User: The target is a YdhG-like domain-containing protein from Eubacteriales: MEKLRGLILDCSPDITEKISWGMATFVLNGNLVHFSSQKRHLGFHPTPSAIKAFADQLGEYSYSKGTVQFPYDKPMPYDPIRKMVLFRVEEQQKK

The starting binder is a nanobody: QVQLQESGGGLEQAGDSLRLSCAASGLLDEDDVMGWFRQAPGKEREFVAYIFILDGSTYYTNSVKGRFTISRDNAKNTVYLQMNSLKPEDTAVYYCARKDLDDDYEDDDEDVYWGQGTQVTVSS

A model of the two together, with the target as the first chain:
């Protein structure tokens, strides 16, 4: 979790972090992304726009409109996560 | 627009069980998170538990782990909180809440829809 937290905060100096509903919540001009720690997977909630934009790069992971599941028994996909967070940063900066 | 209605609150003794229900008036989205919060007199509202509508994944605050179980019935648009081994410190107004994770509001509370609350009182 500390490596992931550092990766997200490095995407922009304007990102802040809080806990909301027991979830790690990252904020830049509104909610940016959420992470939910589950028993067997990490839930990544980058909003539907990010999942739609990166759907062709999520083929091995289970995902919905707004959620991607990252099993703990597989390597954490830091590069796709970084790309989606950077996409969300750009969206929040334009609003 | 989704409206939330809690029911099932009441007066119980320590060690007893109680089940709360939360009925949603509209269809819940797969990206919705449903949850329970509680507010004891003179205290701020605190998080209790959530459940993801999509896959049923749950999370509990430490003080209720092993005693409370959140569940859902998607066909009825209803979420439940089963409260076992009740303690006097569980006394509070319990609120059902819906969070839209697709929302990007600056204040997290502005993307949350609240029910009216149901009183749970646990005597020692």
């Amino acid at each position: 979790m500390e490596k992931l937290r550092g990766l997200i905060l490095d995407c922009s100096p304007d990102i802040t972090e809080k806990i909301s509903w027991g979830m790690a919540t990252f904020v830049l001009n509104g909610n940016l992304v959420h992470f939910s720690s589950q028993k067997r997977h990490l839930g990544f909630h980058p909003t539907p726009s990010a999942i739609k934009a990166f759907a062709d790069q999520l083929g091995e992971y289970s995902y919905s409109k707004g959620t991607v599941q990252f099993p703990y028994d597989k390597p954490m996909p830091y590069d796709p996560i970084r790309k989606m967070v950077l996409f969300r940063v750009e969206e929040q900066q334009k609003k | 627009q989704v409206q939330l209605q809690e029911s099932g609150g009441g007066l119980e003794q320590a060690g007893d069980s109680l089940r709360l229900s939360c009925a949603a008036s509209g269809l819940l989205d797969e990206d919705d998170v449903m949850g329970w919060f509680r507010q004891a007199p003179g205290k701020e509202r605190e998080f209790v538990a959530y459940i993801f509508i999509l896959d049923g994944s749950t999370y509990y605050t430490n003080s209720v782990k092993g005693r409370f179980t959140i569940s859902r019935d998607n066909a009825k648009n209803t979420v439940y909180l089963q409260m076992n081994s009740l303690k006097p410190e569980d006394t509070a107004v319990y609120y059902c809440a819906r969070k839209d994770l697709d929302d990007d509001y600056e204040d997290d509370d502005e993307d949350v829809y609240w029910g009216q609350g149901t009183q749970v009182t646990v005597s020692s």

How does it sit on the target?

Expert: All structures and binding changes here come from a prediction model and its assessment of the interface, not from experiments. Numbering is sequential along each chain.

The target's W21 is surrounded by the binder's V33, F37, F47, Y50, A97, K99 and V112. Binder F52 and L101 lie against target strands, both touching M23 and H45. In CDR1, D31 hydrogen-bonds to the target's S64–G66 loop, while an acidic stretch of CDR3 reaches target N31 and K95.

User: What does R98L+Y105S do?

Expert: Predicted affinity rises, and this mutant becomes the baseline. Both changes are in CDR3. Position 98 only grazes target W21 before and after. S105 loses the tyrosine's backbone hydrogen bond with target N31, but neighboring D104 gains a salt bridge to target R88 and a backbone hydrogen bond to Q92. The loop may settle better against that helix, though neither change can be credited alone.

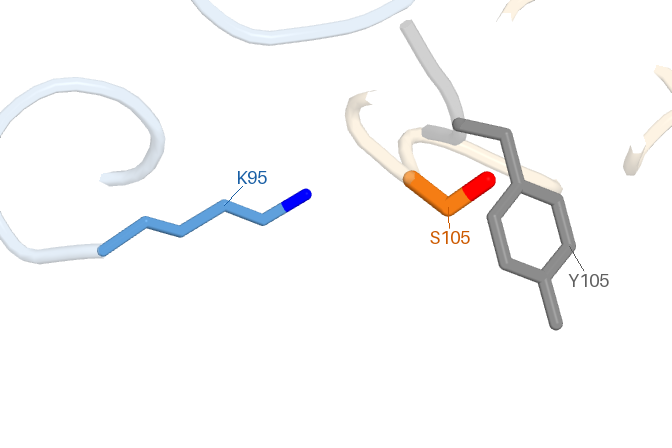
Y105S near target K95, with the old side chain gray, the new one orange and the target blue. In every panel, a dashed line is a polar contact in that particular model; a bond that most other predictions lack is treated as absent in the text.

User: And K99R+D102N?

Expert: It is superior by the score and is carried forward. In CDR3, K99 rests against target W21 and H34. R99 keeps the W21 contact and hydrogen-bonds to target T25 and the S20 backbone, plausibly because arginine offers more donors. N102 still touches target P48 but gives up a salt bridge to K65. The separate contributions are unknown.

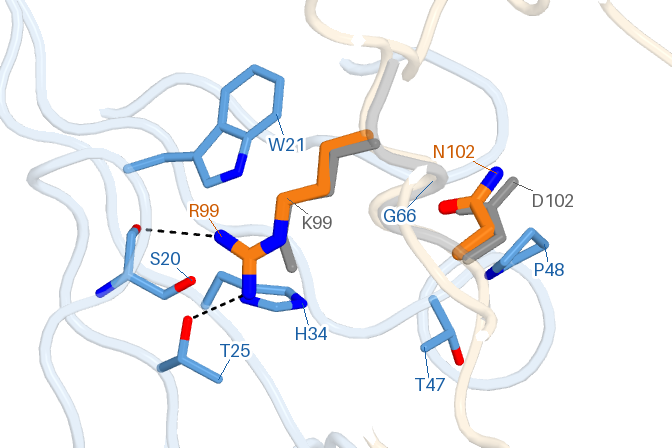
K99R+D102N with target S20, W21, T25, H34 and P48.

User: How about L101N+S105H?

Expert: It ranks far worse. L101 lies against target M23, H34 and H45, whereas N101 only skims K18 and N31, and H105 finds no lasting partner. The nanobody sits differently, perhaps because a polar amide cannot replace leucine on that patch.

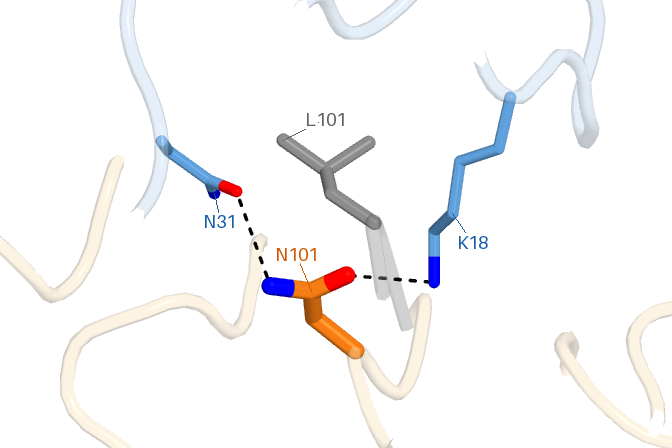
L101N near target K18 and N31, with the old binder laid onto the new pose.

User: What happens with G35S+D103G?

Expert: Predicted affinity falls sharply. S35 in CDR1 presses against target W21, which glycine hardly reaches, and binder Y50 loses its contact with that ring. Position 103 stays marginal, but binder D104 loses its bonds to target R88 and Q92. Crowding at the tryptophan or a looser CDR3 could be responsible.

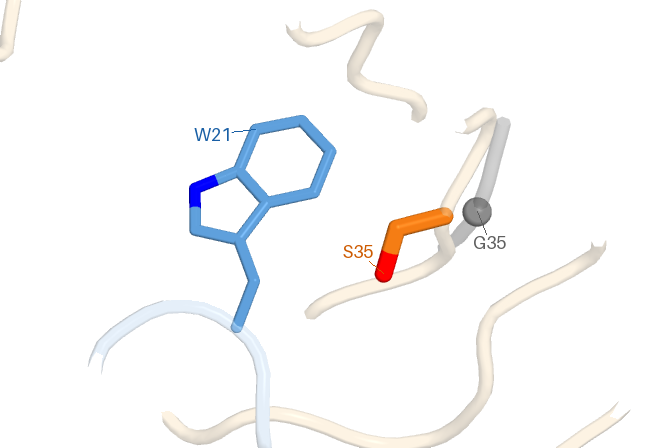
G35S beside target W21.

User: And N102T+D111Y?

Expert: This is computed to be unfavorable. Both CDR3 positions keep their target partners, P48 and N31 respectively. The cost may be indirect, since binder R99 loses its hydrogen bond to target T25, and binder D104 its bond to Q92.

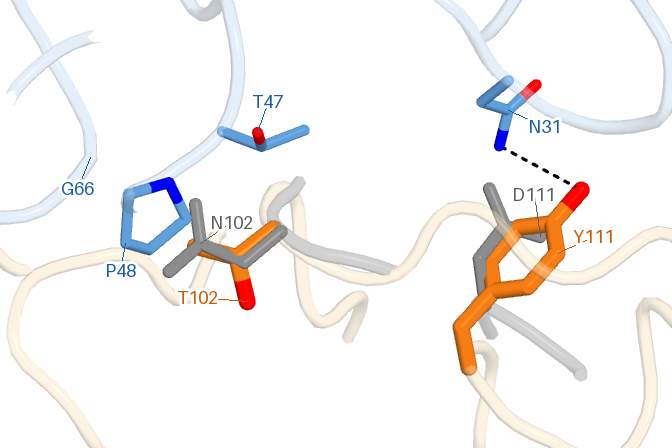
N102T+D111Y with target N31 and P48.

User: What about D31E+D55Q?

Expert: It ranks worse. E31 keeps the aspartate's bonds to the target loop and adds contact with T67, while Q55 in CDR2 still bonds to target Q69. However, binder E30, F52 and L54 each lose a contact, suggesting that the longer side chains displace their neighbors.

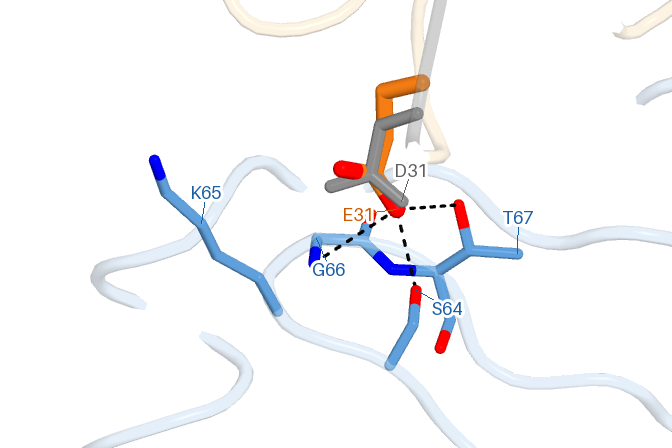
D31E with target S64, K65, G66 and T67.

User: How does S105A+V112I fare?

Expert: It is inferior by the score. Position 105 remains peripheral, and I112 touches target W21 as valine does. Binder D104 loses its bond to target Q92 and its salt bridge to K95, so a shift in CDR3 may be the cause.

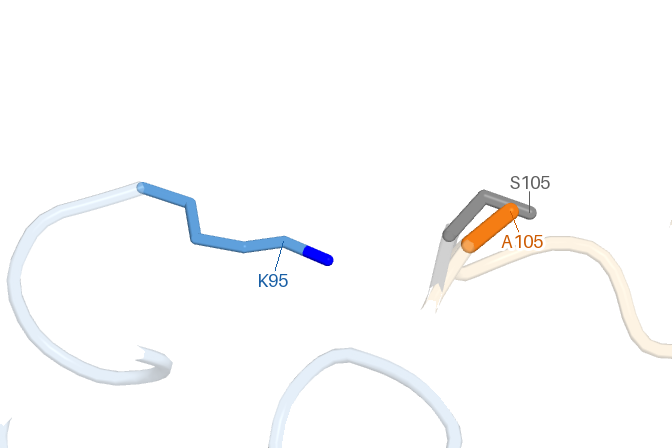
S105A near target K95.

User: And L98F+L101V?

Expert: This mutant is computed to be strongly unfavorable. F98, like leucine, scarcely meets target W21. V101 keeps target M23 and H45 but loses H34, and binder F52 and L54 also lose contacts. Valine may be too short, although F98 could share the blame.

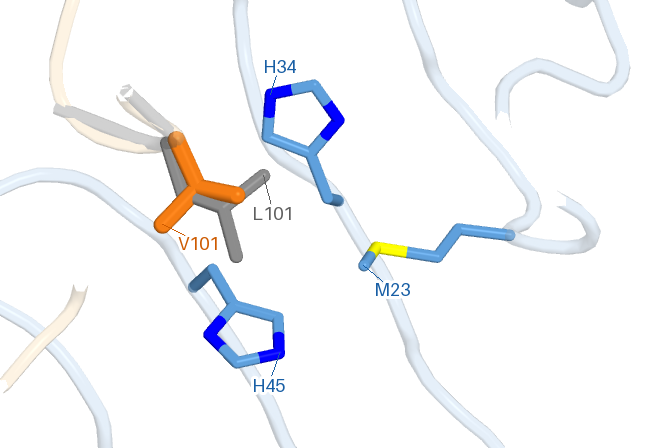
L101V with target M23, H34 and H45.

User: What does Y50H+N102S do?

Expert: Predicted affinity falls. Y50 in CDR2 covers target W21 and M23 and hydrogen-bonds to Q38. The smaller histidine instead bonds to the W21 backbone and touches G22, while S102 trades target P48 for K65. Lost hydrophobic cover is one plausible cost.

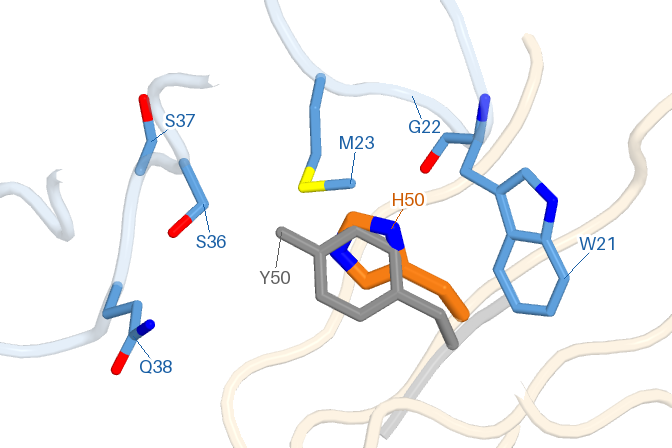
Y50H with target W21, G22, M23 and Q38.

User: And D31T?

Expert: It ranks far worse. D31 hydrogen-bonds to target S64, T67 and the G66 backbone, whereas threonine merely brushes G66. Binder L54 also comes away from that loop. This single change suggests that the loop's clustered donors need a carboxylate.

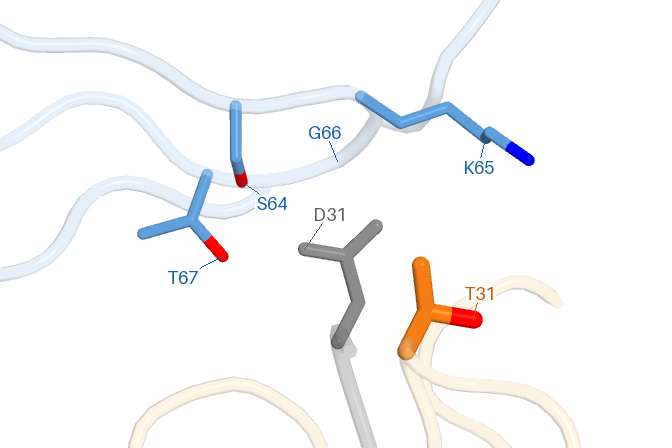
D31T with target S64, G66 and T67.

User: What about L101F?

Expert: It is far inferior by the score. Phenylalanine meets the same target residues as leucine, M23, H34 and H45, but binder E30, V33 and F52 each lose a contact. The larger ring probably pushes other parts of the interface out of place.

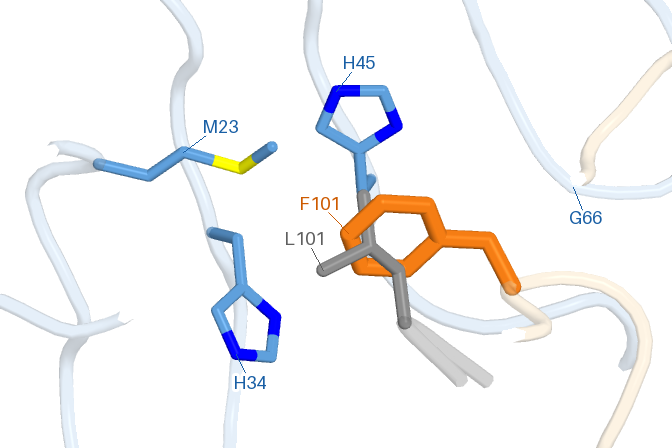
L101F with target M23, H34 and H45.

User: And D55V?

Expert: Predicted affinity falls. Valine cannot make the aspartate's hydrogen bond to target Q69, and adjacent binder L54 leaves target S64 and T67. This part of CDR2 seems to need a polar group.

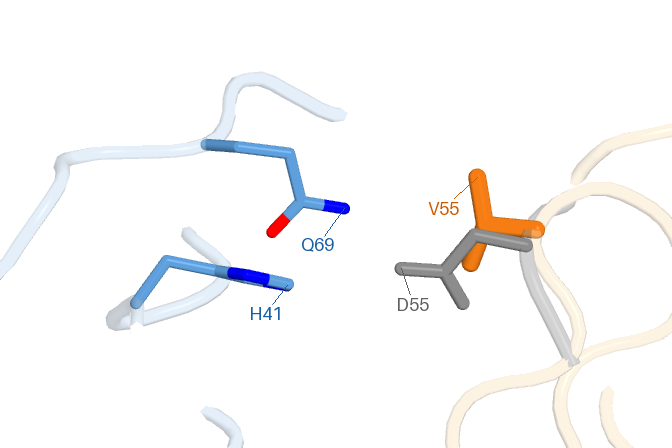
D55V near target H41 and Q69.

User: How does L98K fare?

Expert: It ranks about the same, so the baseline keeps leucine. Either side chain only grazes target W21, which may explain why the charge is tolerated.

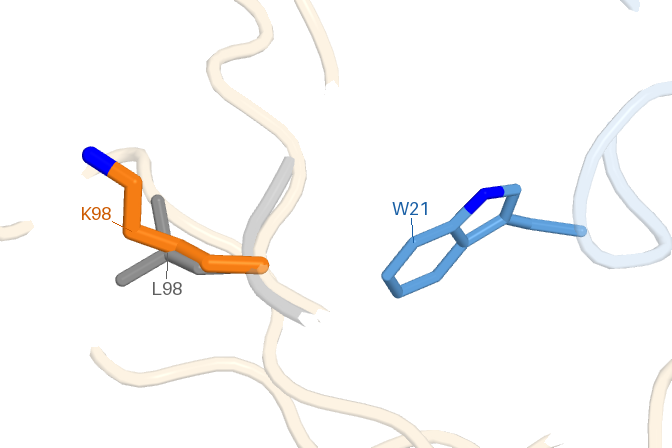
L98K near target W21.

User: And V112T?

Expert: It is computed to be favorable and becomes the baseline. Threonine has valine's shape and keeps the contact with target W21. Elsewhere, binder R99 gains a hydrogen bond to target H34, binder D103 a backbone bond to N31, and binder D104 closer contact with R88. The hydroxyl may help CDR3 settle, though its own contacts do not show how.

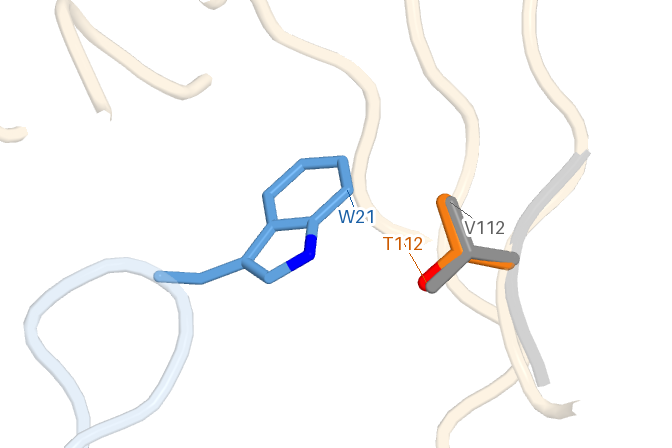
V112T beside target W21.

User: What happens with L54N+D104N?

Expert: It ranks worse. L54 leans on target S64 and T67, while asparagine only skims S64. N104 keeps a backbone bond to target K95 but loses the salt bridges to R88 and K95. Removing the charge near target E91 apparently does not offset the combined losses.

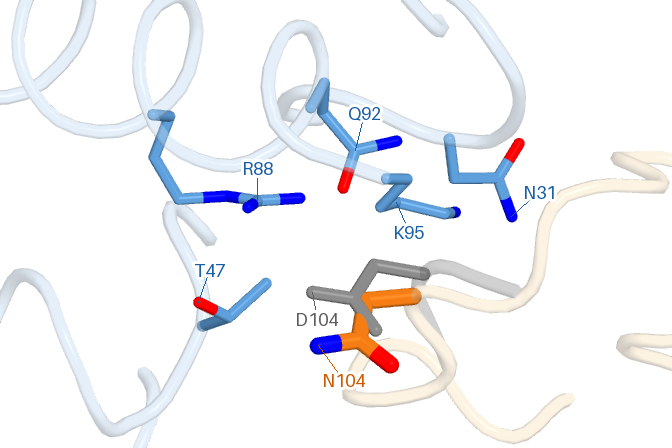
D104N with target R88, Q92 and K95.

User: And V33I+L54V?

Expert: This mutant is inferior by the score. I33 in CDR1 keeps target W21 but loses M23, and V54 no longer holds target S64 or T67. Valine may lack the reach, and isoleucine may disturb binder F52, which also leaves M23.

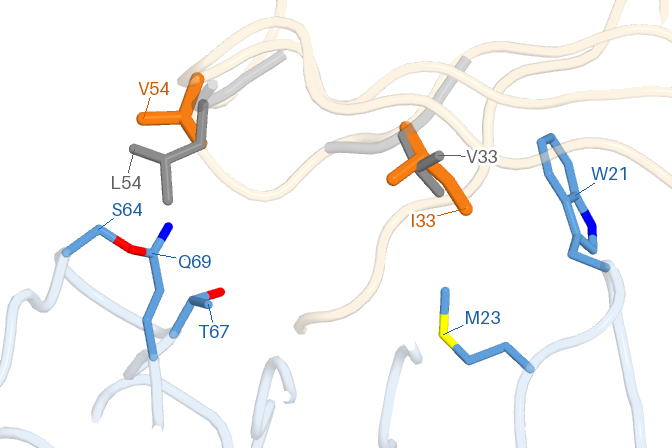
V33I+L54V with target W21, M23, S64 and T67.

User: What about F52L+L54I?

Expert: Predicted affinity falls steeply. F52 spans target M23, S36, Q38 and H45, a surface that leucine hardly engages. I54 keeps target S64 but loses T67. The strands probably suit a broad ring, though that change is not isolated.

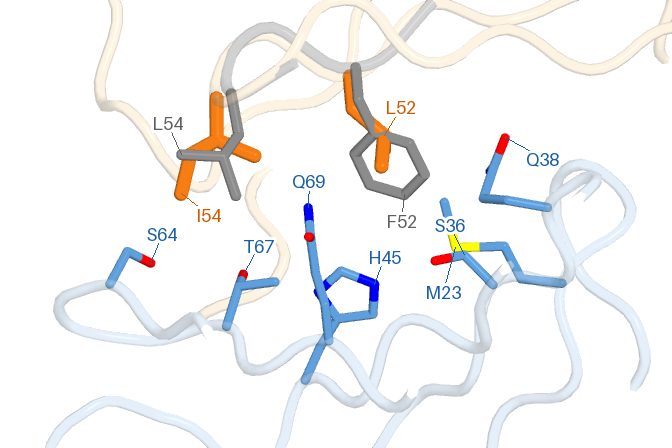
F52L+L54I with target M23, S36, Q38, H45, S64 and T67.

User: And V33L+L98R?

Expert: It is computed to be unfavorable. L33 retains target W21 and M23, and position 98 stays marginal. Binder F52 moves off target M23, S36 and Q38 toward T67, possibly crowded by the leucine. Restoring the starting arginine may also contribute.

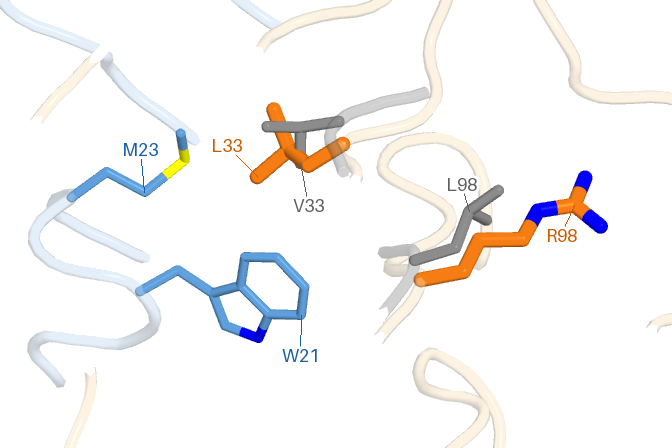
V33L+L98R with target W21 and M23.

User: Which design is best overall, and what does this target want?

Expert: The best carries R98L+K99R+D102N+Y105S+V112T and ranks far better than the start in the predictions: QVQLQESGGGLEQAGDSLRLSCAASGLLDEDDVMGWFRQAPGKEREFVAYIFILDGSTYYTNSVKGRFTISRDNAKNTVYLQMNSLKPEDTAVYYCALRDLNDDSEDDDEDTYWGQGTQVTVSS

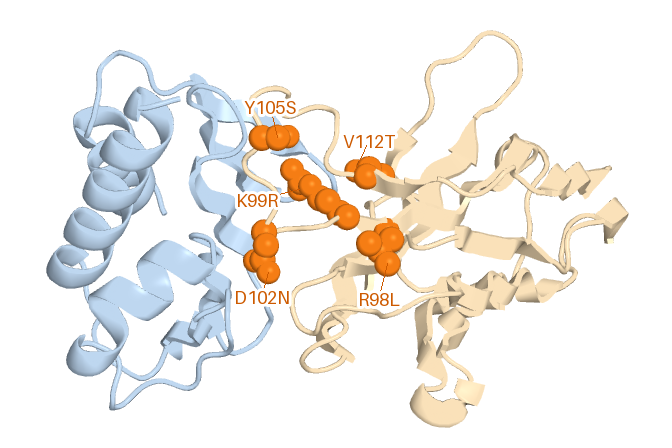
The final complex, with the target pale blue, the binder pale orange and the changed side chains as orange spheres.

The predictions favor a close-fitting enclosure for target W21, with aromatic binder F37, F47 and Y50, compact V33 and T112, and R99 supplying hydrogen bonds alongside. On the strands around target M23 and H45, they favor phenylalanine at binder position 52 and leucine at 101.

Around that core, they favor acids facing donors or positive charges: binder D31 at the target's S64–T67 loop, binder D55 at Q69, and binder D104 at R88 and K95. Binder L54 adds contact with the same loop as D31, while position 98 accepts leucine or lysine.

The clearest changes to avoid are D31T, L101F and, less severely, D55V. Paired changes also argue, less certainly, against enlarging binder positions 33 or 35, shrinking 50, 52 or 101, replacing L54, or neutralizing D104.